Researcher: The target is a glutaredoxin domain-containing protein, or possibly one domain of it: MQHVKIVVYTTPTCPYCKKAKNYFKQLGLKFKEYDVSKDQKAAERMYKKSGQLGVPVIEIGNQIVVGFDKAKIDRLLGIN

The starting antibody Fv, with its heavy (H:) and light (L:) chains each numbered sequentially, is: VH: EVQLVQSGAEVKKPGESLKISCKGSGYTSTLNFIHWVRQAPGQRLEWMGSINASSGKPAYNQKFKDRFVFSLDTSVSTAYLQISSLKAEDTAVYYCARELIGGEIYWGQGTTVTVSS VL: DIQMTQSPSSVSASVGDRVTITCSASQGIGFFLNWYQQKPGKAPKLLIYHIITLFSGVPSRFSGSGSGTDFTLTISSLQPEDFATYYCQYNIVTDGTFGGGTKLEIK

The two are predicted to dock like this:
Amino acid sequence: MQHVKIVVYTTPTCPYCKKAKNYFKQLGLKFKEYDVSKDQKAAERMYKKSGQLGVPVIEIGNQIVVGFDKAKIDRLLGIN
Amino acid sequence: EVQLVQSGAEVKKPGESLKISCKGSGYTSTLNFIHWVRQAPGQRLEWMGSINASSGKPAYNQKFKDRFVFSLDTSVSTAYLQISSLKAEDTAVYYCARELIGGEIYWGQGTTVTVSS
Amino acid sequence: DIQMTQSPSSVSASVGDRVTITCSASQGIGFFLNWYQQKPGKAPKLLIYHIITLFSGVPSRFSGSGSGTDFTLTISSLQPEDFATYYCQYNIVTDGTFGGGTKLEIK
Repeated sequence: MQHVKIVVYTTPTCPYCKKAKNYFKQLGLKFKEYDVSKDQKAAERMYKKSGQLGVPVIEIGNQIVVGFDKAKIDRLLGIN
Repeated sequence: EVQLVQSGAEVKKPGESLKISCKGSGYTSTLNFIHWVRQAPGQRLEWMGSINASSGKPAYNQKFKDRFVFSLDTSVSTAYLQISSLKAEDTAVYYCARELIGGEIYWGQGTTVTVSS
Repeated sequence: DIQMTQSPSSVSASVGDRVTITCSASQGIGFFLNWYQQKPGKAPKLLIYHIITLFSGVPSRFSGSGSGTDFTLTISSLQPEDFATYYCQYNIVTDGTFGGGTKLEIK
């Protein structure tokens, strides 16, 4: 059972965004996705939390991961 | 289509000032950054700084925090670079570049500035 | 202050060759690595951003790779129009440090 909230900020053509989503799907983890190219409030929230404009930005609980940093994601999820 | 059109070439004397414009079109988000980049003849690209197009807050490379001022006129979708007290070493091509949400970057055509006595 | 070091400073290659250009950062930079192509007298053009993401309209013979401090731009089969100077850049909204450039020339 998943007890950590996962949010992924994306754009439609972002390769690392696809990798991140596929990774969470492979782990059986649910996540909420925001397309920042179409959702202005999500774009502003992503910028406020990460200090930059690039995607993906990933929230795991209270923690922010910028880009698909698998090692950091695994640590935050308690894997390895 | 995202486009950035910069003002024309300038020939100036030392001690004068100039203001380069960078007019943008073809994007819909107000959250973007305008970067300014200098390239002296035969030299590498040199980042001068950026300005947040929604807040107007600039960030300057330490090398360019003196004599160089970034500003905006949102009513005409235009960013400006003002250079005061021009020196011969300011001779360069000046580029604006706009970074959109998601990380795509679009460049203006450049403005050639020649400072000579 | 993050420093970006490109190598080689120039490369001479033939049409059809695989060309590799490297970029090293003085410390880890996450995915904040862009590649640009610049032809003489022209503005730079974004090729790749976030290490691997191809900009719209860029031919698929261009690719990026790397992580941490070491990054690579690859042209899988060099074409005549690929004559240019290539720049890497560490890019966040408060820093945009460029590498020194790599001039690509045809033999």

Modeller: Every structure and change in binding discussed here is computed, not measured.

Researcher: What is the expected affinity change for the first replacement, H:Ser29 to Tyr?

Modeller: A predicted increase. The serine, in CDR-H1, has no steady contact with the target. Tyrosine reaches far enough to hydrogen-bond with the target's backbone along Val36 to Gln40, and it rests against Gln40 and Ala43. That reach may help in this setting, though the contacts alone do not prove it. The replacement is carried forward.

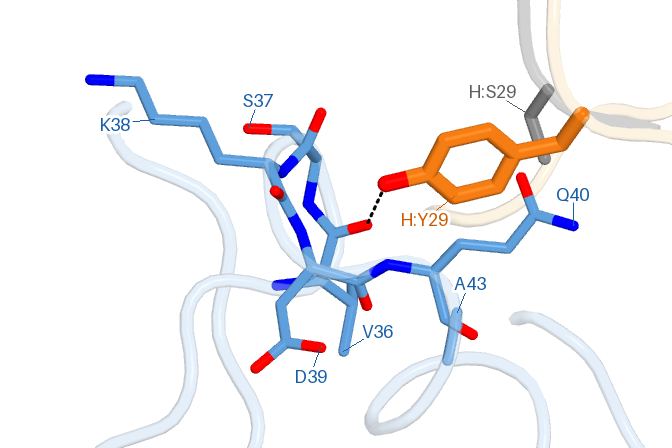
H:Ser29 to Tyr beside the target's Val36 to Gln40 and Ala43, with the old side chain gray, the new one orange and target residues blue. Each close-up shows one of several predicted models, with close polar atoms joined by dashes; the text counts only contacts that most of the models share.

Researcher: Would H:Glu99 to Leu compromise the hold on the target?

Modeller: Unlikely; the hold is predicted to tighten. Both residues sit in CDR-H3 against the target's Leu53, but leucine offers that hydrophobic side chain a nonpolar partner in place of a charge, which plausibly explains the gain. Elsewhere, L:His50 gains a hydrogen bond to the target's Val55 backbone, L:Ile92 meets its Gln52, and L:Val93 forms a backbone hydrogen bond to Gln52, while L:Phe31 leaves its Val66. The best design so far now carries H:Tyr29 and H:Leu99.

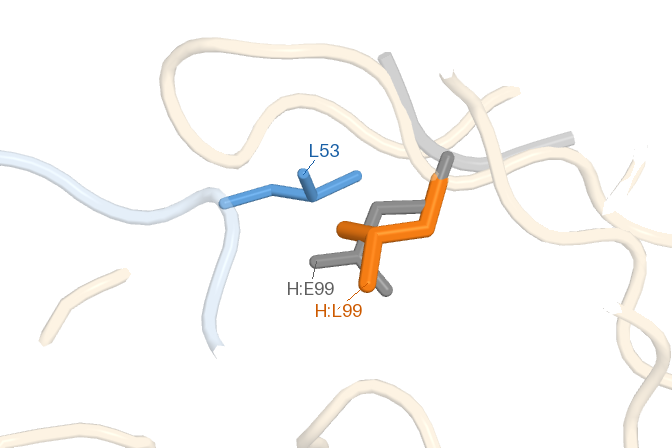
H:Glu99 to Leu beside the target's Leu53.

Researcher: Would the L:Thr53 to Ile variant bind less well than the best design so far?

Modeller: Yes, far less well in the prediction. Either side chain touches the target's Pro15 from CDR-L2. With isoleucine, however, L:His50 loses its bond to the target's Val55 backbone, and L:Phe31 trades the target's Tyr16 for Val66. The larger, wholly nonpolar residue may unsettle its neighbours, so threonine stays.

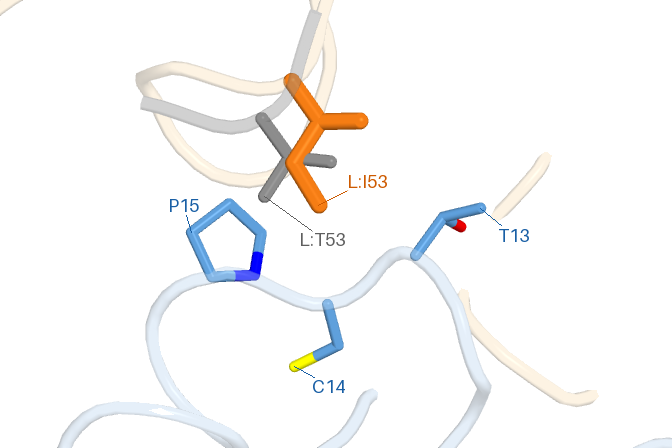
L:Thr53 to Ile beside the target's Thr13, Cys14 and Pro15.

Researcher: How is affinity expected to change with H:Leu99 to Phe?

Modeller: It is expected to decrease. Phenylalanine still lies against the target's Leu53, but L:Phe31 again gives up the target's Tyr16 and picks up Val66. Being hydrophobic seems insufficient here, and a rigid ring may fit less comfortably than leucine, which is kept.

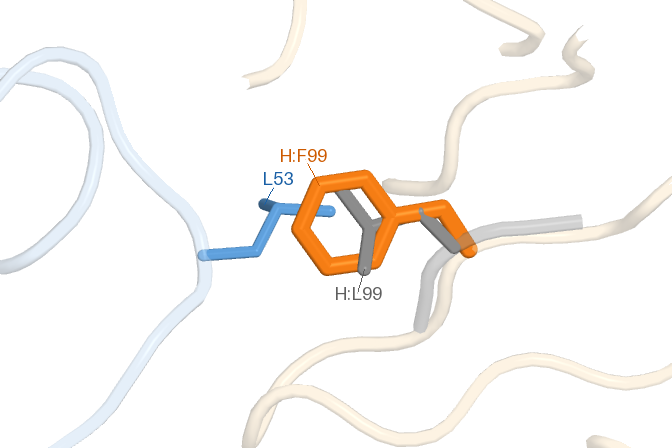
H:Leu99 to Phe beside the target's Leu53.

Researcher: Is L:Phe32 to Trp likely to loosen the binder's grip?

Modeller: No, the modelled grip stays about the same. Tryptophan keeps this CDR-L1 position's contacts with the target's Gln52 and Val66 and adds Gly54, which L:Phe31 loses. The larger ring appears simply to take over a contact from its neighbour, and it is not adopted.

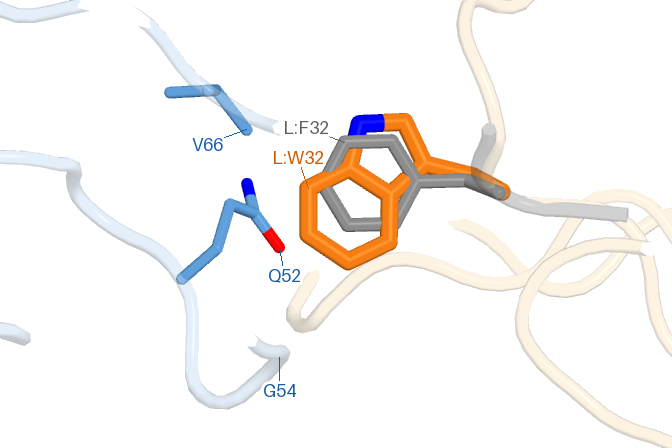
L:Phe32 to Trp beside the target's Gln52, Gly54 and Val66.

Researcher: Would L:Ile52 to Leu bind less well than the best design so far?

Modeller: No, it is predicted to bind about as well. Both isomers lie against Pro15 and Tyr16 in a target helix. Those rings seem to accept an aliphatic partner with either branching pattern. Isoleucine remains.

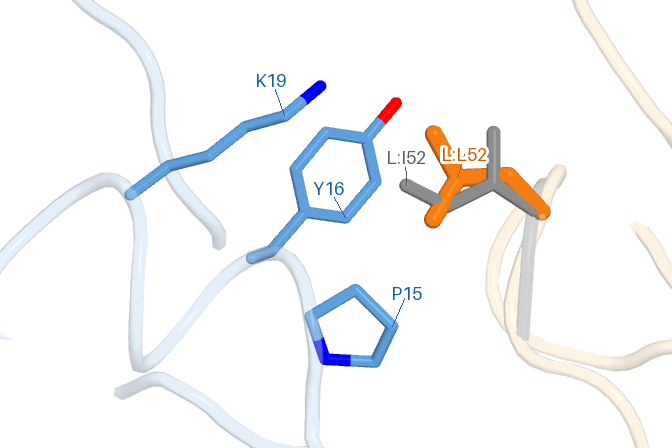
L:Ile52 to Leu beside the target's Pro15, Tyr16 and Lys19.

Researcher: What affinity change is expected from H:Leu100 to Val?

Modeller: None to speak of in the prediction. This CDR-H3 residue only grazes the target's Leu53 before and after, so shortening it probably removes little of use. The design is left as it is.

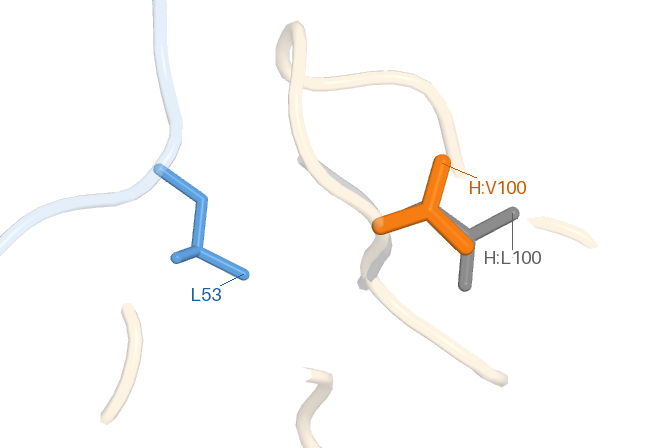
H:Leu100 to Val beside the target's Leu53.

Researcher: Would H:Phe33 to Gly compromise the hold?

Modeller: Yes, severely, according to the prediction. The CDR-H1 ring presses against the target's Tyr47 and Leu53, whereas glycine loses Tyr47 and scarcely reaches Leu53. L:Ile92 also loses the target's Gln52, and L:Val93 its hydrogen bond there. New contacts appear, including a hydrogen bond from H:Asn52 to the target's Tyr47, but they apparently cannot make up for the missing hydrophobic bulk. Phenylalanine stays.

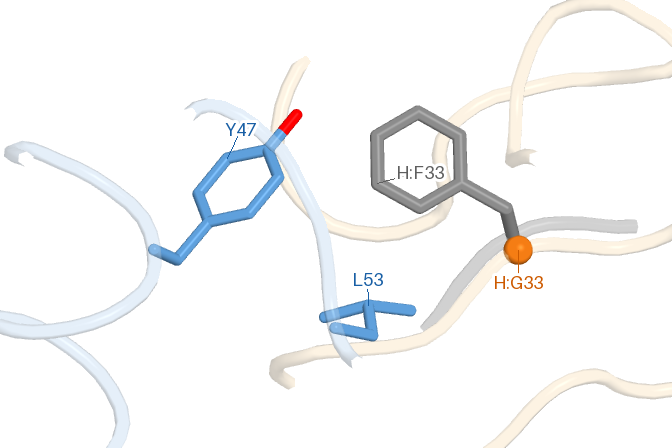
H:Phe33 to Gly beside the target's Tyr47 and Leu53.

Researcher: Would L:His50 to Phe leave the design binding less well?

Modeller: Yes, it is predicted to fare far worse, although the variant has no reliable pose, so its contacts are unknown. Histidine, in CDR-L2, sits against the target's Gly54 and Val55 and hydrogen-bonds to the Val55 backbone. Phenylalanine lacks the ring nitrogens for that bond, which is a possible cause. Histidine is retained.

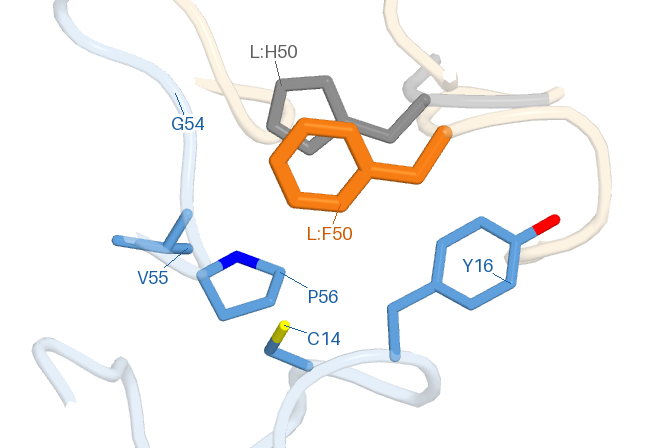
L:His50 to Phe, laid onto the earlier design's pose, beside the target's Cys14, Tyr16, Gly54, Val55 and Pro56.

Researcher: What should L:Ile92 to Val do to affinity?

Modeller: The computed affinity hardly moves. Valine keeps the contact between CDR-L3 and the target's Gln52, suggesting that isoleucine's extra carbon adds little. The replacement is not taken up.

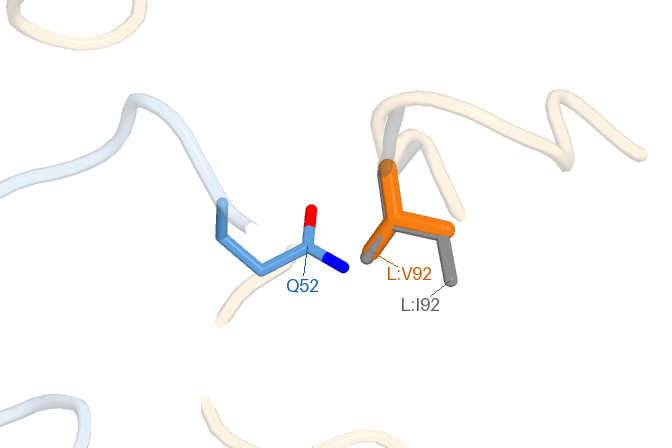
L:Ile92 to Val beside the target's Gln52.

Researcher: Is H:Leu31 to Phe likely to weaken the hold?

Modeller: Yes, the modelled hold is much weaker. Leucine, in CDR-H1, touches the target's Glu44, Tyr47 and Leu53. Phenylalanine keeps Tyr47 and Leu53 but loses Glu44, and nearby H:Tyr29 comes away from the target's Ala43. The ring may be too bulky for the loop to settle against this helix, so leucine stays.

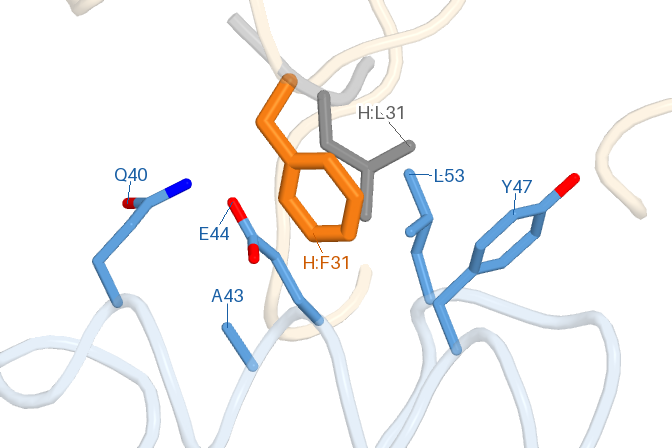
H:Leu31 to Phe beside the target's Gln40, Ala43, Glu44, Tyr47 and Leu53.

Researcher: Would going back, H:Tyr29 to Ser, bind less well than the best design so far?

Modeller: No, about as well, by the prediction. Serine gives up tyrosine's packing and its bonds along the target's backbone, and simply hydrogen-bonds to the target's Gln40. The contacts do not fully explain why this costs so little after the gain in the first round. Tyrosine may matter less with H:Leu99 present, but it remains in the design.

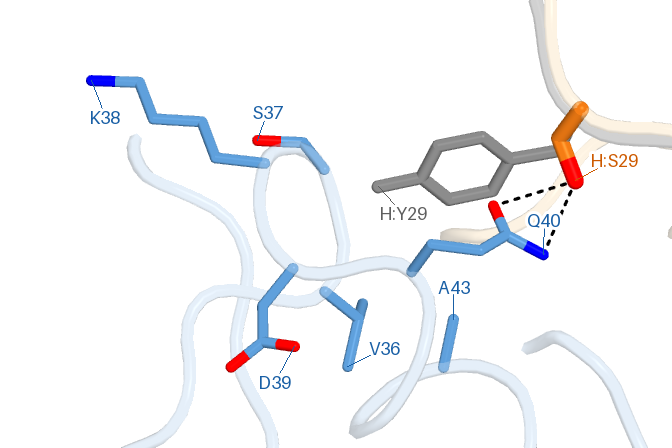
H:Tyr29 to Ser beside the target's Val36 to Gln40 and Ala43.

Researcher: What is the expected affinity change for H:Leu99 to Asp?

Modeller: A large predicted decrease. Aspartate still touches the target's Leu53, but L:Ile92 and L:Val93 both lose hold of its Gln52. A new backbone hydrogen bond from H:Thr30 to the target's Gln40 does not compensate. As with the original glutamate, a negative charge seems poorly suited to this hydrophobic spot. Leucine is kept.

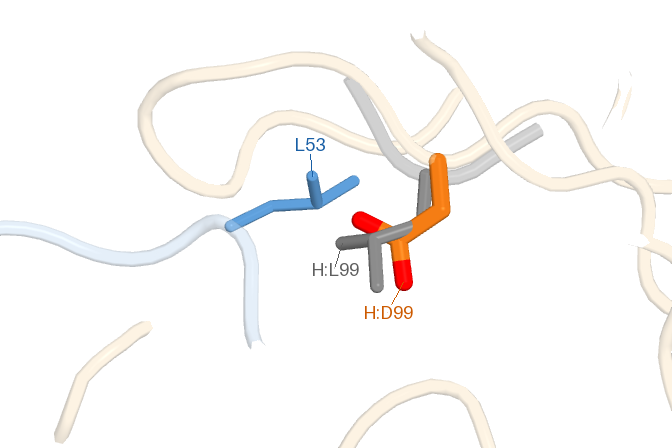
H:Leu99 to Asp beside the target's Leu53.

Researcher: Would L:Phe32 to Tyr compromise the binder's grip?

Modeller: Unlikely; the predicted grip is much the same. Tyrosine meets the target's Gln52 and Val66 as phenylalanine does, while L:Phe31 exchanges the target's Gly54 for Val66. Taken with the tryptophan variant, this suggests that any of these aromatic rings will serve. Phenylalanine stays.

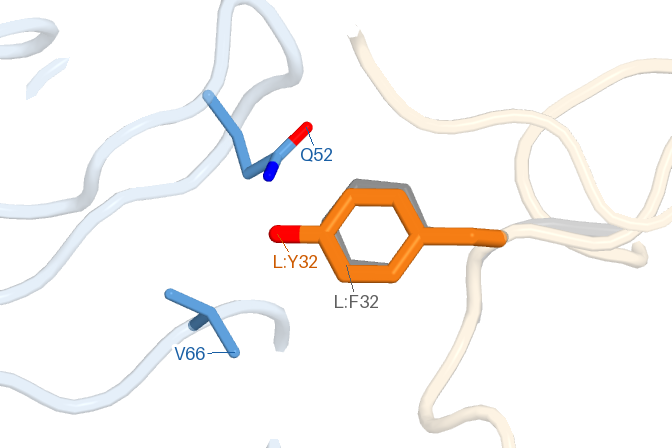
L:Phe32 to Tyr beside the target's Gln52 and Val66.

Researcher: Would the L:Phe31 to Ile variant bind less well?

Modeller: No, its computed binding is comparable. Isoleucine keeps this CDR-L1 position on the target's Tyr16 and Gly67 but no longer reaches Gly54 or Val55. Those lost contacts therefore look dispensable, though nothing is gained and the design is unchanged.

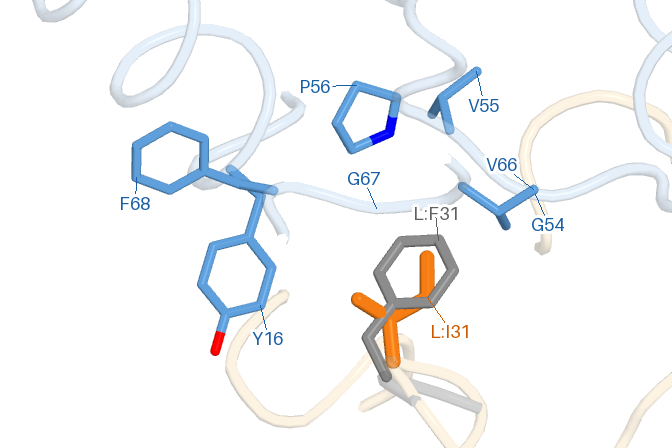
L:Phe31 to Ile beside the target's Tyr16, Gly54 to Pro56 and Val66 to Phe68.

Researcher: How is affinity expected to respond to L:Ile51 to Leu?

Modeller: No real change is expected. Isoleucine only brushes the target's Tyr16 from CDR-L2, and leucine makes fuller contact, but L:Phe31 loses the target's Gly54. The two effects may cancel, or both may be minor. Isoleucine is retained.

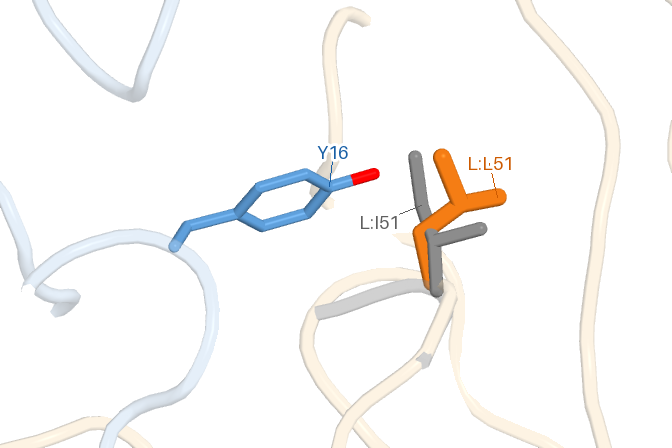
L:Ile51 to Leu beside the target's Tyr16.

Researcher: Which design is best overall?

Modeller: The one with H:Ser29 to Tyr and H:Glu99 to Leu. It is predicted to bind far better than the starting design, and its interface is modelled with confidence. Its sequence is: VH: EVQLVQSGAEVKKPGESLKISCKGSGYTYTLNFIHWVRQAPGQRLEWMGSINASSGKPAYNQKFKDRFVFSLDTSVSTAYLQISSLKAEDTAVYYCARLLIGGEIYWGQGTTVTVSS VL: DIQMTQSPSSVSASVGDRVTITCSASQGIGFFLNWYQQKPGKAPKLLIYHIITLFSGVPSRFSGSGSGTDFTLTISSLQPEDFATYYCQYNIVTDGTFGGGTKLEIK

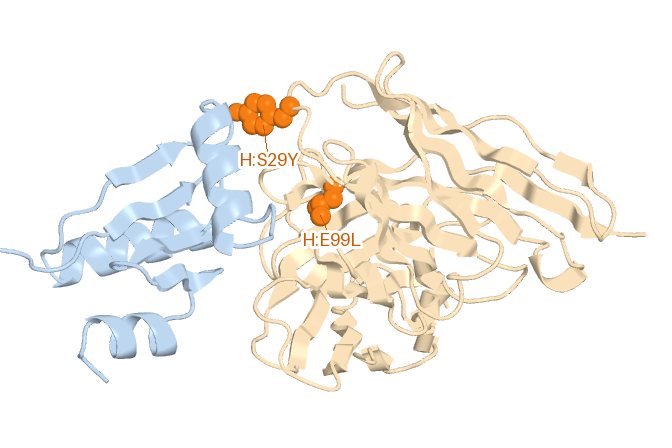
The whole final complex, with the target pale blue, the binder pale orange and the side chains that differ from the start as orange spheres.

Researcher: What does this target want from a binder?

Modeller: The predictions favor a well-fitted hydrophobic surround for the target's Leu53 and Tyr47. That means leucine at H:31 and H:99 and the phenylalanine ring at H:33. H:Ile101, L:Val93 and the backbone hydrogen bond from H:Gly102 also engage Leu53, but those residues are never varied, so their importance is untested.

On the light chain, the predictions favor histidine at L:50, able to hydrogen-bond to the target's Val55 backbone, and the small, polar threonine at L:53 beside the target's Pro15. Tyrosine at H:29 helps in the starting design, though serine does about as well once H:Leu99 is present. There is latitude among aromatic rings at L:32, and for the hydrophobic alternatives tried at L:31, L:51, L:52, L:92 and H:100.

The predictions argue against an acidic residue at H:99, removing the side chain at H:33, phenylalanine at H:31, H:99 or L:50, and isoleucine at L:53. They favor matching each site's size and polarity over simply adding hydrophobic bulk.